# Residue replacements in a minibinder against a DUF7768 domain-containing protein

The target is an archaeal DUF7768 domain-containing protein, or possibly one domain of it.

Target sequence: MTKLVFIAHPISGNIKDNVKNILEICKKVHTKDIIPIAPYLTAFQYLDNEIKDDKERGVQANEEFFKRKIIDELWLCGDKISKGMREEIKLSKENNIPIKFYNKELEKEL

Starting binder: SREARLEARLARLEVEKQALKAQVEVLERQLEDLGDDEENAEERARVQQQIAALEAQLRPVYAAMRNIYNMLYFNIPQ

This is the structural model for those sequences.
């Protein structure tokens, strides 16, 4: 059965490297059995987290992916656990979505 | 190169953003210190108006930075 996997990764900070890394992870893990998603990449292109209303809309949109329980696993990626990733961890726990450490070193930050 | 020029412009916009946000933060602290007392209502309104003016200056900075991000990192033409 094909898994739908949410790729949790920092985006702010070094945005160039973060976006590149997210896409490289998605390309690497996208197989017949695994479908990676990173919906915040789309939202980042037209919503601005520095604007209150845009941030609220982005948060709400992100929440819908978790609340509708279409995500099979949350994968923690990147070199740190960002504030946005902590919200996705919280949403995963609230919706009984398994959390996996794509980068094992991130387990130390929890 | 075009990428180098866009990255240089983004760096200058980041500096401008940080300067404006620092001014907002100072004013937000002042607003917090004034509290809700009726005697301070006029000063609270003036500080709120100053914050609003700075936020209005920040909006085109945010938009310019987002456009540059899209050109550099998502291959979207301006």
């Amino acid at each position: 059965m094909t898994k739908l996997v949410f790729i949790a990764h920092p985006i702010s900070g070094n945005i160039k490297d973060n976006v590149k890394n997210i896409l490289e992870i998605c390309k690497k893990v996208h197989t017949k059995d695994i479908i990676p998603i990173a919906p915040y990449l789309t939202a980042f292109q037209y919503l601005d987290n520095e604007i209150k209303d845009d941030k609220e809309r982005g948060v709400q949109a992100n929440e819908e992916f978790f609340k509708r329980k279409i995500i099979d696993e949350l994968w923690l990626c990147g070199d740190k656990i960002s504030k946005g990733m902590r919200e996705e961890i919280k949403l995963s726990k609230e919706n009984n979505i398994p959390i996996k450490f794509y980068n094992k070193e991130l387990e130390k930050e929890l | 190169s075009r990428e180098a020029r866009l990255e240089a412009r983004l760096a200058r916009l980041e500096v401008e953003k940080q300067a404006l946000k620092a001014q907002v933060e100072v004013l937000e602290r002042q607003l917090e210190d004034l509290g809700d007392d009726e005697e301070n209502a006029e000063e609270r309104a003036r500080v709120q108006q100053q914050i609003a003016a700075l936020e209005a200056q920040l909006r085109p900075v945010y938009a310019a930075m987002r456009n540059i991000y899209n050109m550099l990192y998502f291959n979207i033409p301006q």

All structures and binding effects described here are predicted by computation, not measured.

## 1. Tyr69Arg/Asn75Gly

Binder Tyr69, in helix 2, packs against target Ile15 and Phe44, while Asn75, in a loop, has no stable contact. The variant scores far above the starting design and becomes the reference. Arg69 forms a salt bridge with target Asp48, Gly75 makes no contact, and binder Glu7 loses its bridge to target Lys16. Positive charge near an acidic target loop may explain the gain, although neither replacement is isolated.

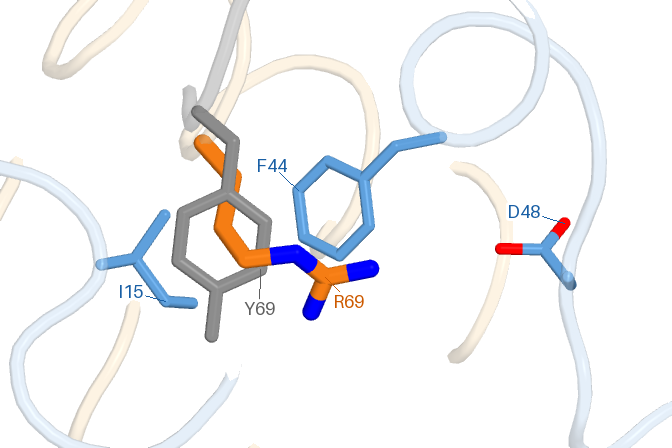
Tyr69Arg with target Ile15, Phe44 and Asp48, showing the old side chain in gray, the new one in orange and target residues in blue. Dashes in these pictures mark polar contacts in a single prediction; some don't hold up in repeat predictions, and the text doesn't count them.

## 2. Lys17Leu/Arg66Ile/Asn70Ala/Tyr73Lys

Binder Lys17 (helix 1) and Arg66 (helix 2) form salt bridges with target Glu50 and Asp48, respectively. Asn70 hydrogen-bonds to the target's Gln45 backbone, and Tyr73 lies against its Ile15 and Lys16. This step ranks far lower than the reference, and no reliable complex is predicted. Removing the charge pairs, hydrogen bond and aromatic ring together probably leaves too little to position the binder.

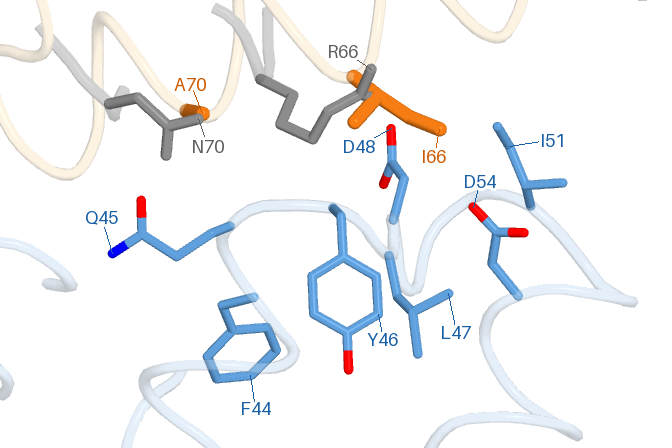
Arg66Ile and Asn70Ala beside target Gln45, Tyr46, Asp48 and their neighbors.

## 3. Lys21Met/Arg59Ala/Arg66Lys/Phe74Leu

Binder Lys21 pairs with target Glu50, Arg59 grazes target Ile51, and Arg66 spans target Gln45, Tyr46 and Asp48. Phe74 sits against the target's Val19, Leu41, Phe44 and Gln45. The result scores far below the reference, with no dependable binding mode. Reduced positive charge and smaller side chains at 66 and 74 may all contribute.

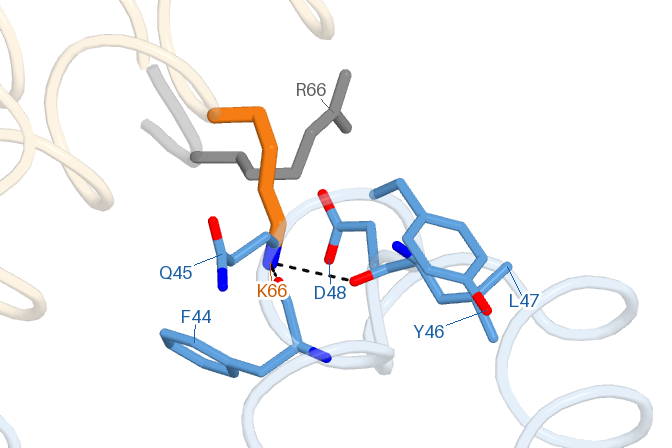
Arg66Lys beside target Phe44 through Asp48.

## 4. Ala19Pro/Gln48Glu/Glu55Asp/Leu58Gly

Binder Ala19 is in helix 1, the other three residues are in helix 2, and none contacts the target consistently. The variant ranks far higher and becomes the reference.

Only Asp55 among the new residues engages, packing against target Ile51 and hydrogen-bonding to the target's Lys52 backbone. Binder Ile51, Arg59 and Tyr62 gain packing on target Lys52, Ile51 and Asp48, respectively, while binder Lys21 and Arg69 lose their salt bridges. Smaller residues at 55 and 58 may let the target loop settle closer, though credit cannot be divided among the replacements.

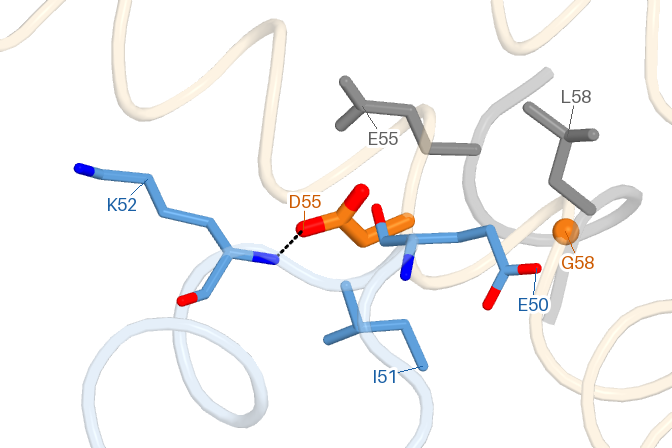
Glu55Asp and Leu58Gly with target Glu50, Ile51 and Lys52.

## 5. Lys17Arg/Tyr62Lys

Binder Lys17 pairs with target Glu50, and Tyr62, in helix 2, rests against target Asp48, Glu50 and Ile51. The pair scores far below the reference and yields no reliable complex. Since arginine preserves the charge at 17, the likelier cause is the loss of a broad ring supporting the loop, which flexible lysine cannot supply.

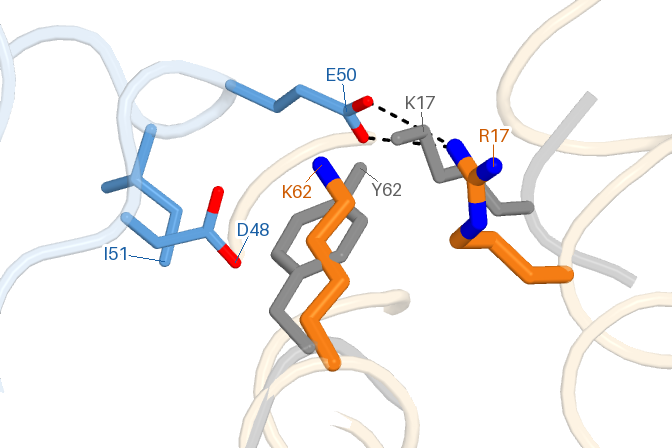
Tyr62Lys and Lys17Arg with target Asp48, Glu50 and Ile51.

## 6. Ala63His/Tyr73Arg

In helix 2, binder Ala63 brushes target Asp48, and Tyr73 covers target Ile15 and Lys16. The design ranks far lower, and its placement on the target is uncertain. Arg73, like Lys73 in step 2, would trade aromatic packing for a positive charge beside target Lys16. Histidine may also crowd the loop.

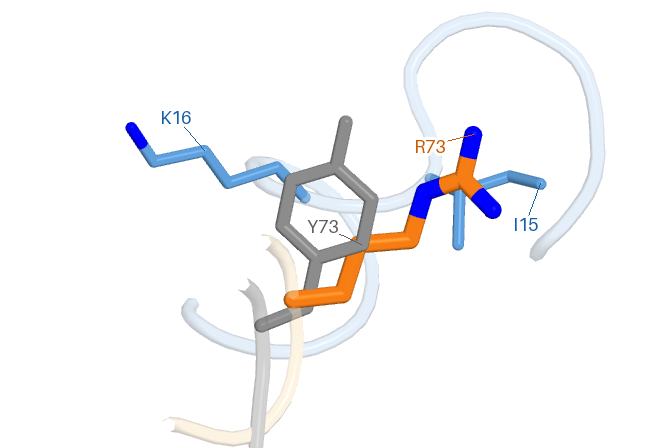
Tyr73Arg with target Ile15 and Lys16.

## 7. Lys21Arg/Val26Pro

Neither Lys21 nor Val26, both in binder helix 1, holds a stable target contact in the reference. The variant scores above it and takes its place. Arg21 packs against target Glu50 and hydrogen-bonds to its backbone, whereas Pro26 makes no contact. The added hold on the loop may help, but proline could also act by reshaping the helix.

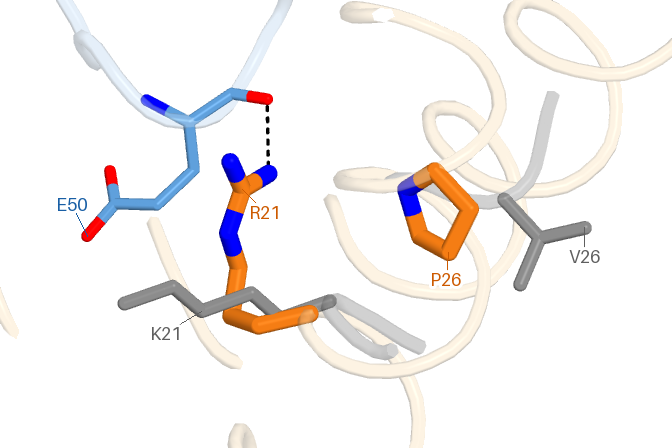
Lys21Arg and Val26Pro with target Glu50.

## 8. Glu48Asn/Arg69Leu

In the current reference, binder Glu48 forms a salt bridge with target Lys52, and Arg69 packs against target Phe44. Replacing both ranks far lower. Asn48 only grazes target Lys52, while Leu69 reaches target Ile15 as well as Phe44. The extra nonpolar contact apparently cannot offset the removal of two charges.

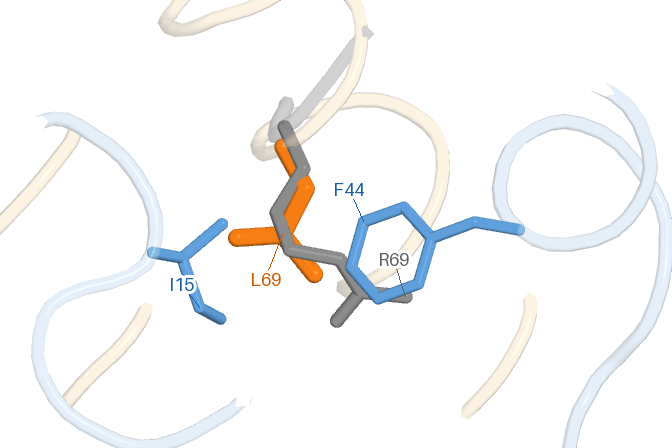
Arg69Leu with target Ile15 and Phe44.

## 9. Leu31Met/Asp55Val

Binder Leu31, in helix 1, lies against target Lys52, whose backbone is hydrogen-bonded to binder Asp55. This step scores below the reference. Val55 keeps the packing on target Ile51, but its side chain cannot hydrogen-bond, and binder Met31 and Ile51 both lack contact with target Lys52. A looser grip on that lysine probably accounts for the decline.

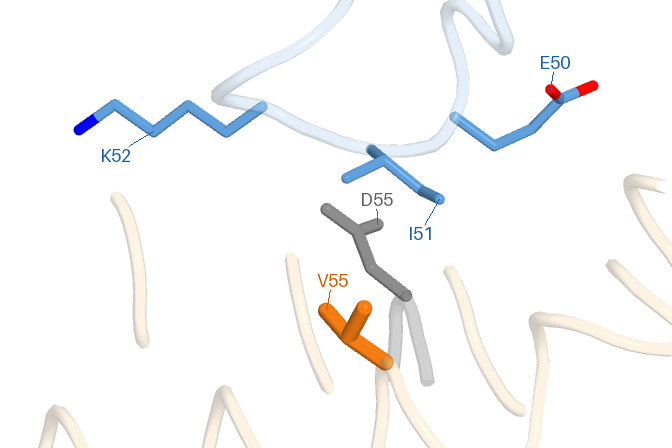
Asp55Val with target Glu50, Ile51 and Lys52.

## 10. Asn70Tyr/Phe74Thr

Binder Asn70 bonds to the target's Gln45 backbone, next to the largely hydrophobic patch occupied by binder Phe74. The variant ranks far lower than the reference. Tyr70 only brushes target Gln45, and Thr74 has no stable contact. Threonine is probably too small and polar for the patch, and tyrosine too long to reproduce the hydrogen bond.

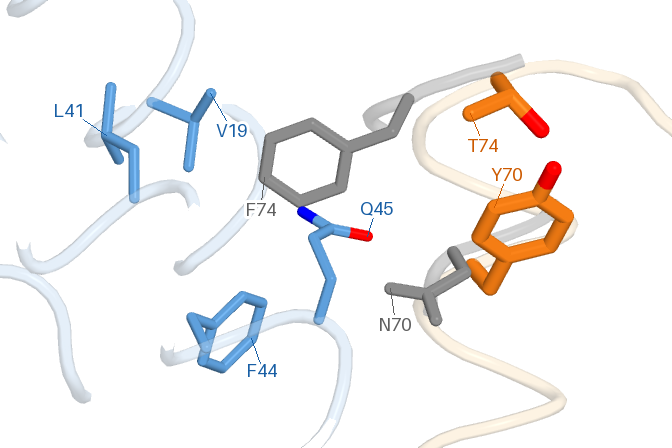
Phe74Thr and Asn70Tyr with target Val19, Leu41, Phe44 and Gln45.

## 11. Ala63Leu/Phe74Pro

Binder Ala63 lightly touches target Asp48, and Phe74 packs against target Val19, Leu41, Phe44 and Gln45. With both replaced, the design scores far below the reference and has no trustworthy predicted placement. Proline removes the aromatic ring and may distort the end of helix 2, while leucine may be too bulky at 63.

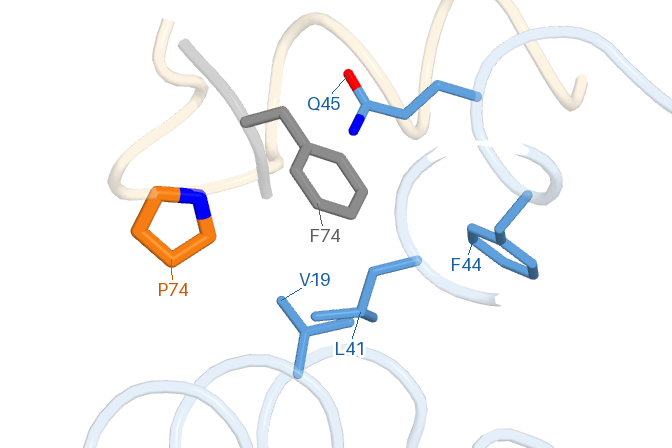
Phe74Pro laid onto the earlier design's pose, with target Val19, Leu41, Phe44 and Gln45.

## 12. Arg69Lys/Ile76Ala

Binder Arg69 rests on target Phe44, and Ile76, in the terminal loop, grazes target Gln45. The variant ranks about level with the reference, which is retained. Lys69 keeps the packing, and Ala76 loses the marginal contact. Either long, positive side chain seems to serve at 69, and Ile76 appears dispensable.

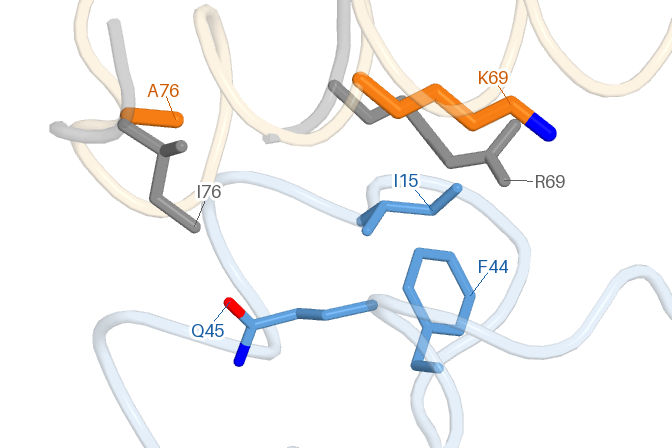
Arg69Lys and Ile76Ala with target Ile15, Phe44 and Gln45.

## 13. Leu10Glu/Gln18Asp/Arg21Lys/Asn70Gly

Binder Leu10 and Gln18, in helix 1, have no stable target contact, whereas Arg21 and Asn70 bond to the target backbone at Glu50 and Gln45, respectively. The combination scores far below the reference. Lys21 preserves arginine's contacts, but Gly70 loses those of asparagine, which is the likeliest cause. Glu10 and Asp18 touch nothing consistently, though their negative charge may be unfavorable near the acidic loop.

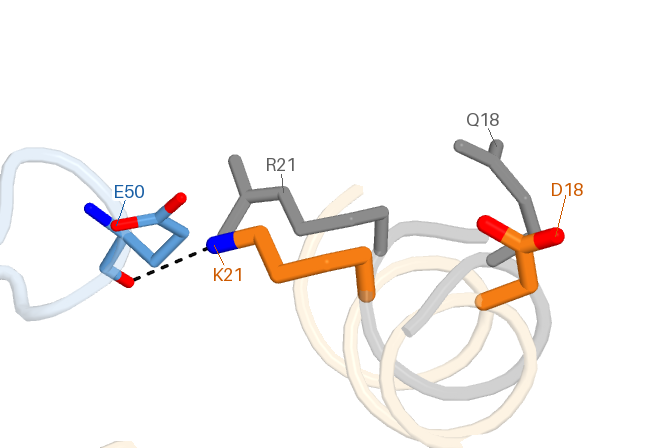
Arg21Lys and Gln18Asp with target Glu50.

## 14. Glu48Gly/Tyr62Phe/Tyr73Phe/Ile76Val

Binder Glu48 pairs with target Lys52, Tyr62 lies along the target's Asp48–Ile51 loop, Tyr73 covers target Ile15 and Lys16, and Ile76 brushes target Gln45. This step ranks far lower. Both phenylalanines and Val76 keep their predecessors' contacts, while Gly48 loses the salt bridge. That loss may combine with glycine's weakening of the helix and the missing tyrosine hydroxyls.

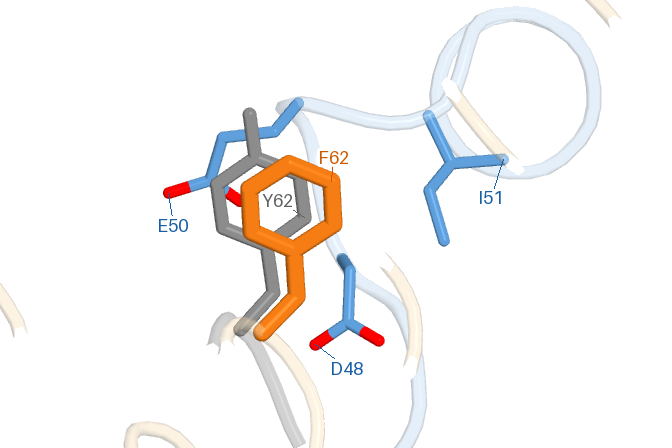
Tyr62Phe with target Asp48, Glu50 and Ile51.

## 15. Glu25Asp/Glu48Arg/Ala63Thr/Phe74Leu

Binder Glu25, in helix 1, has no stable contact. Glu48 pairs with target Lys52, Ala63 grazes target Asp48, and Phe74 fills the hydrophobic patch. The variant scores below the reference.

Arg48 brings a like charge close to target Lys52 but forms salt bridges with target Asp53 and Glu56, which may partly compensate. Leu74 no longer reaches target Leu41, suggesting a poorer fit. Asp25 and Thr63 change no contacts, and binder Ile76 gains packing on target Gln45.

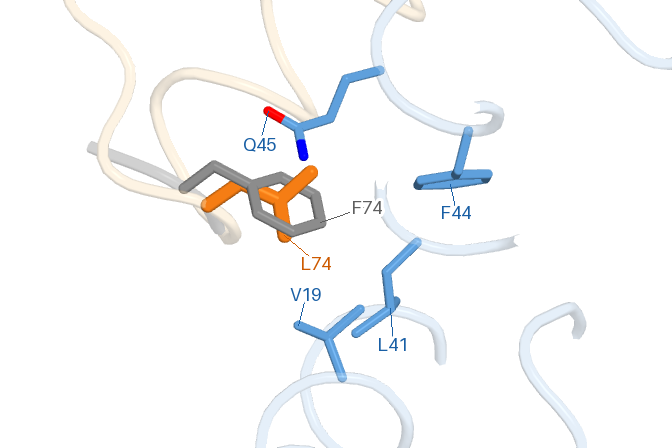
Phe74Leu with target Val19, Leu41, Phe44 and Gln45.

## 16. Arg21Lys/Pro26Val/Gly58Leu/Arg69Tyr

All four positions revert to their starting residues. Binder Arg21 holds target Glu50, Arg69 touches target Phe44, and Pro26 and Gly58 make no contact. The result ranks far lower than the reference.

Lys21 keeps the backbone bond, Val26 stays out of contact, Leu58 grazes target Ile51, and Tyr69 regains target Ile15. Binder Arg59 gains salt bridges to target Asp48 and Asp54, and Tyr62 a hydrogen bond to target Glu50, but binder Ile51 leaves target Lys52. These mixed changes do not explain the drop, though lost charge at 69 and added bulk at 58 would fit earlier steps.

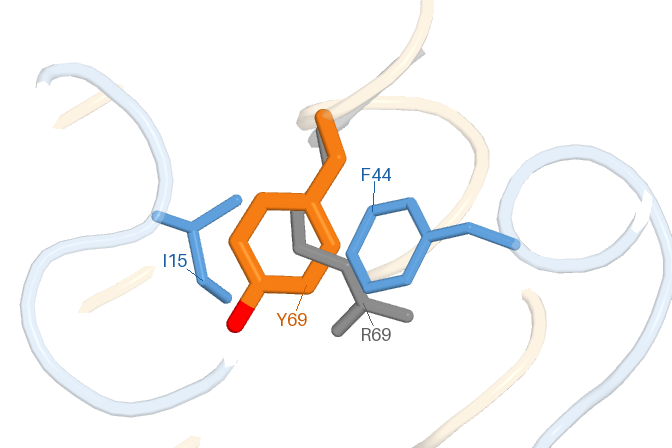
Arg69Tyr with target Ile15 and Phe44.

## 17. Asp55Leu/Arg59Ile/Tyr62Asp/Arg66Ile

These binder residues line one face of helix 2 and together contact the target from Gln45 to Lys52. Their replacement scores far below the reference, and no reliable complex emerges. Removing two arginines and placing aspartate near target Asp48 and Glu50 probably turns attraction into repulsion, while Leu55 cannot supply the side-chain hydrogen bond.

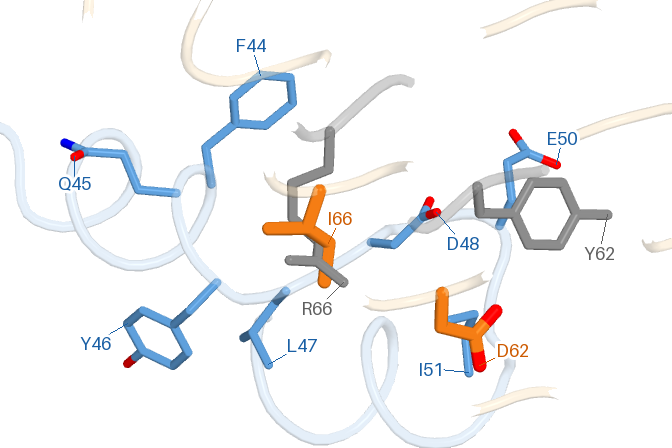
Arg66Ile and Tyr62Asp with target Gln45, Tyr46, Asp48, Glu50, Ile51 and their neighbors.

## 18. Asp55Glu/Phe74Tyr

Binder Asp55 holds target Ile51 and Lys52, and Phe74 occupies the hydrophobic patch. The variant ranks lower than the reference. Glu55 retains both contacts, but binder Ile51 loses target Lys52, and Tyr74 keeps target Val19 and Gln45 while losing Leu41 and Phe44. The hydroxyl may displace the ring from its nonpolar surroundings, and the longer acid may push the loop outward.

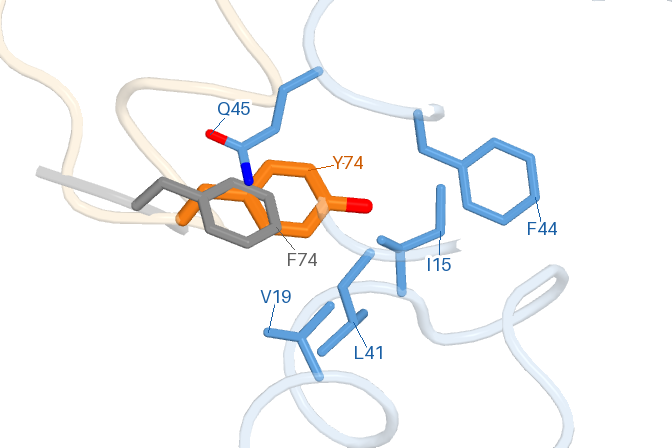
Phe74Tyr with target Ile15, Val19, Leu41, Phe44 and Gln45.

## Final design and what the predictions favor

The best design is the reference from step 7, which carries the replacements of steps 1, 4 and 7. It scores far above the start, and its interface is predicted with confidence.

Final binder: SREARLEARLARLEVEKQPLRAQVEPLERQLEDLGDDEENAEERARVEQQIAALDAQGRPVYAAMRNIRNMLYFGIPQ

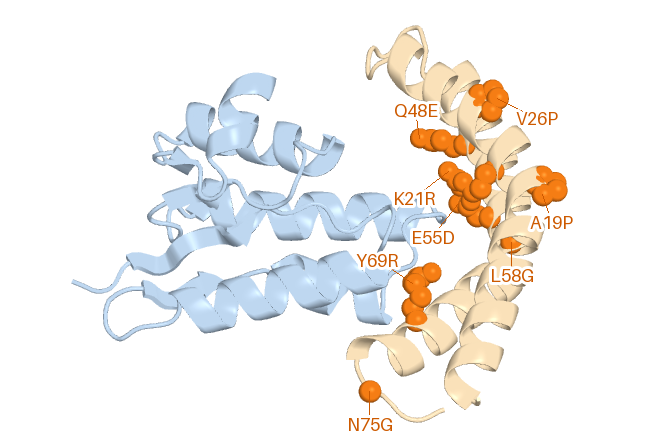
The final complex, with the target in pale blue, the binder in pale orange and side chains that differ from the start as orange spheres.

Because every step combines replacements, preferences at single positions are inferences. On the target's helices, the predictions favor phenylalanine at binder position 74 against target Val19, Leu41 and Phe44, and tyrosine at 73 over target Ile15 and Lys16. They also favor asparagine at 70 for the target's Gln45 backbone, and arginine or lysine at 69.

Along the target's acidic loop, they favor positive side chains: binder Lys17 and Arg21 at target Glu50, and binder Arg66 at target Asp48. Binder Tyr62 and Arg59 add packing on target Ile51. Target Lys52 is best served by glutamate at binder position 48, a short aspartate at 55 for its backbone, and nonpolar support from binder Leu31 and Ile51. Binder Gly58, Gly75, Pro19 and Pro26 accompany the gains without contacting the target, so their roles remain uncertain.

The predictions disfavor charged residues in place of the aromatic rings at binder positions 62 and 73, smaller or more polar residues at 74, and loss of the backbone hydrogen bonds from 55 and 70. Added bulk at 58 or 63 and removal of positive charge facing the acidic loop also appear best avoided.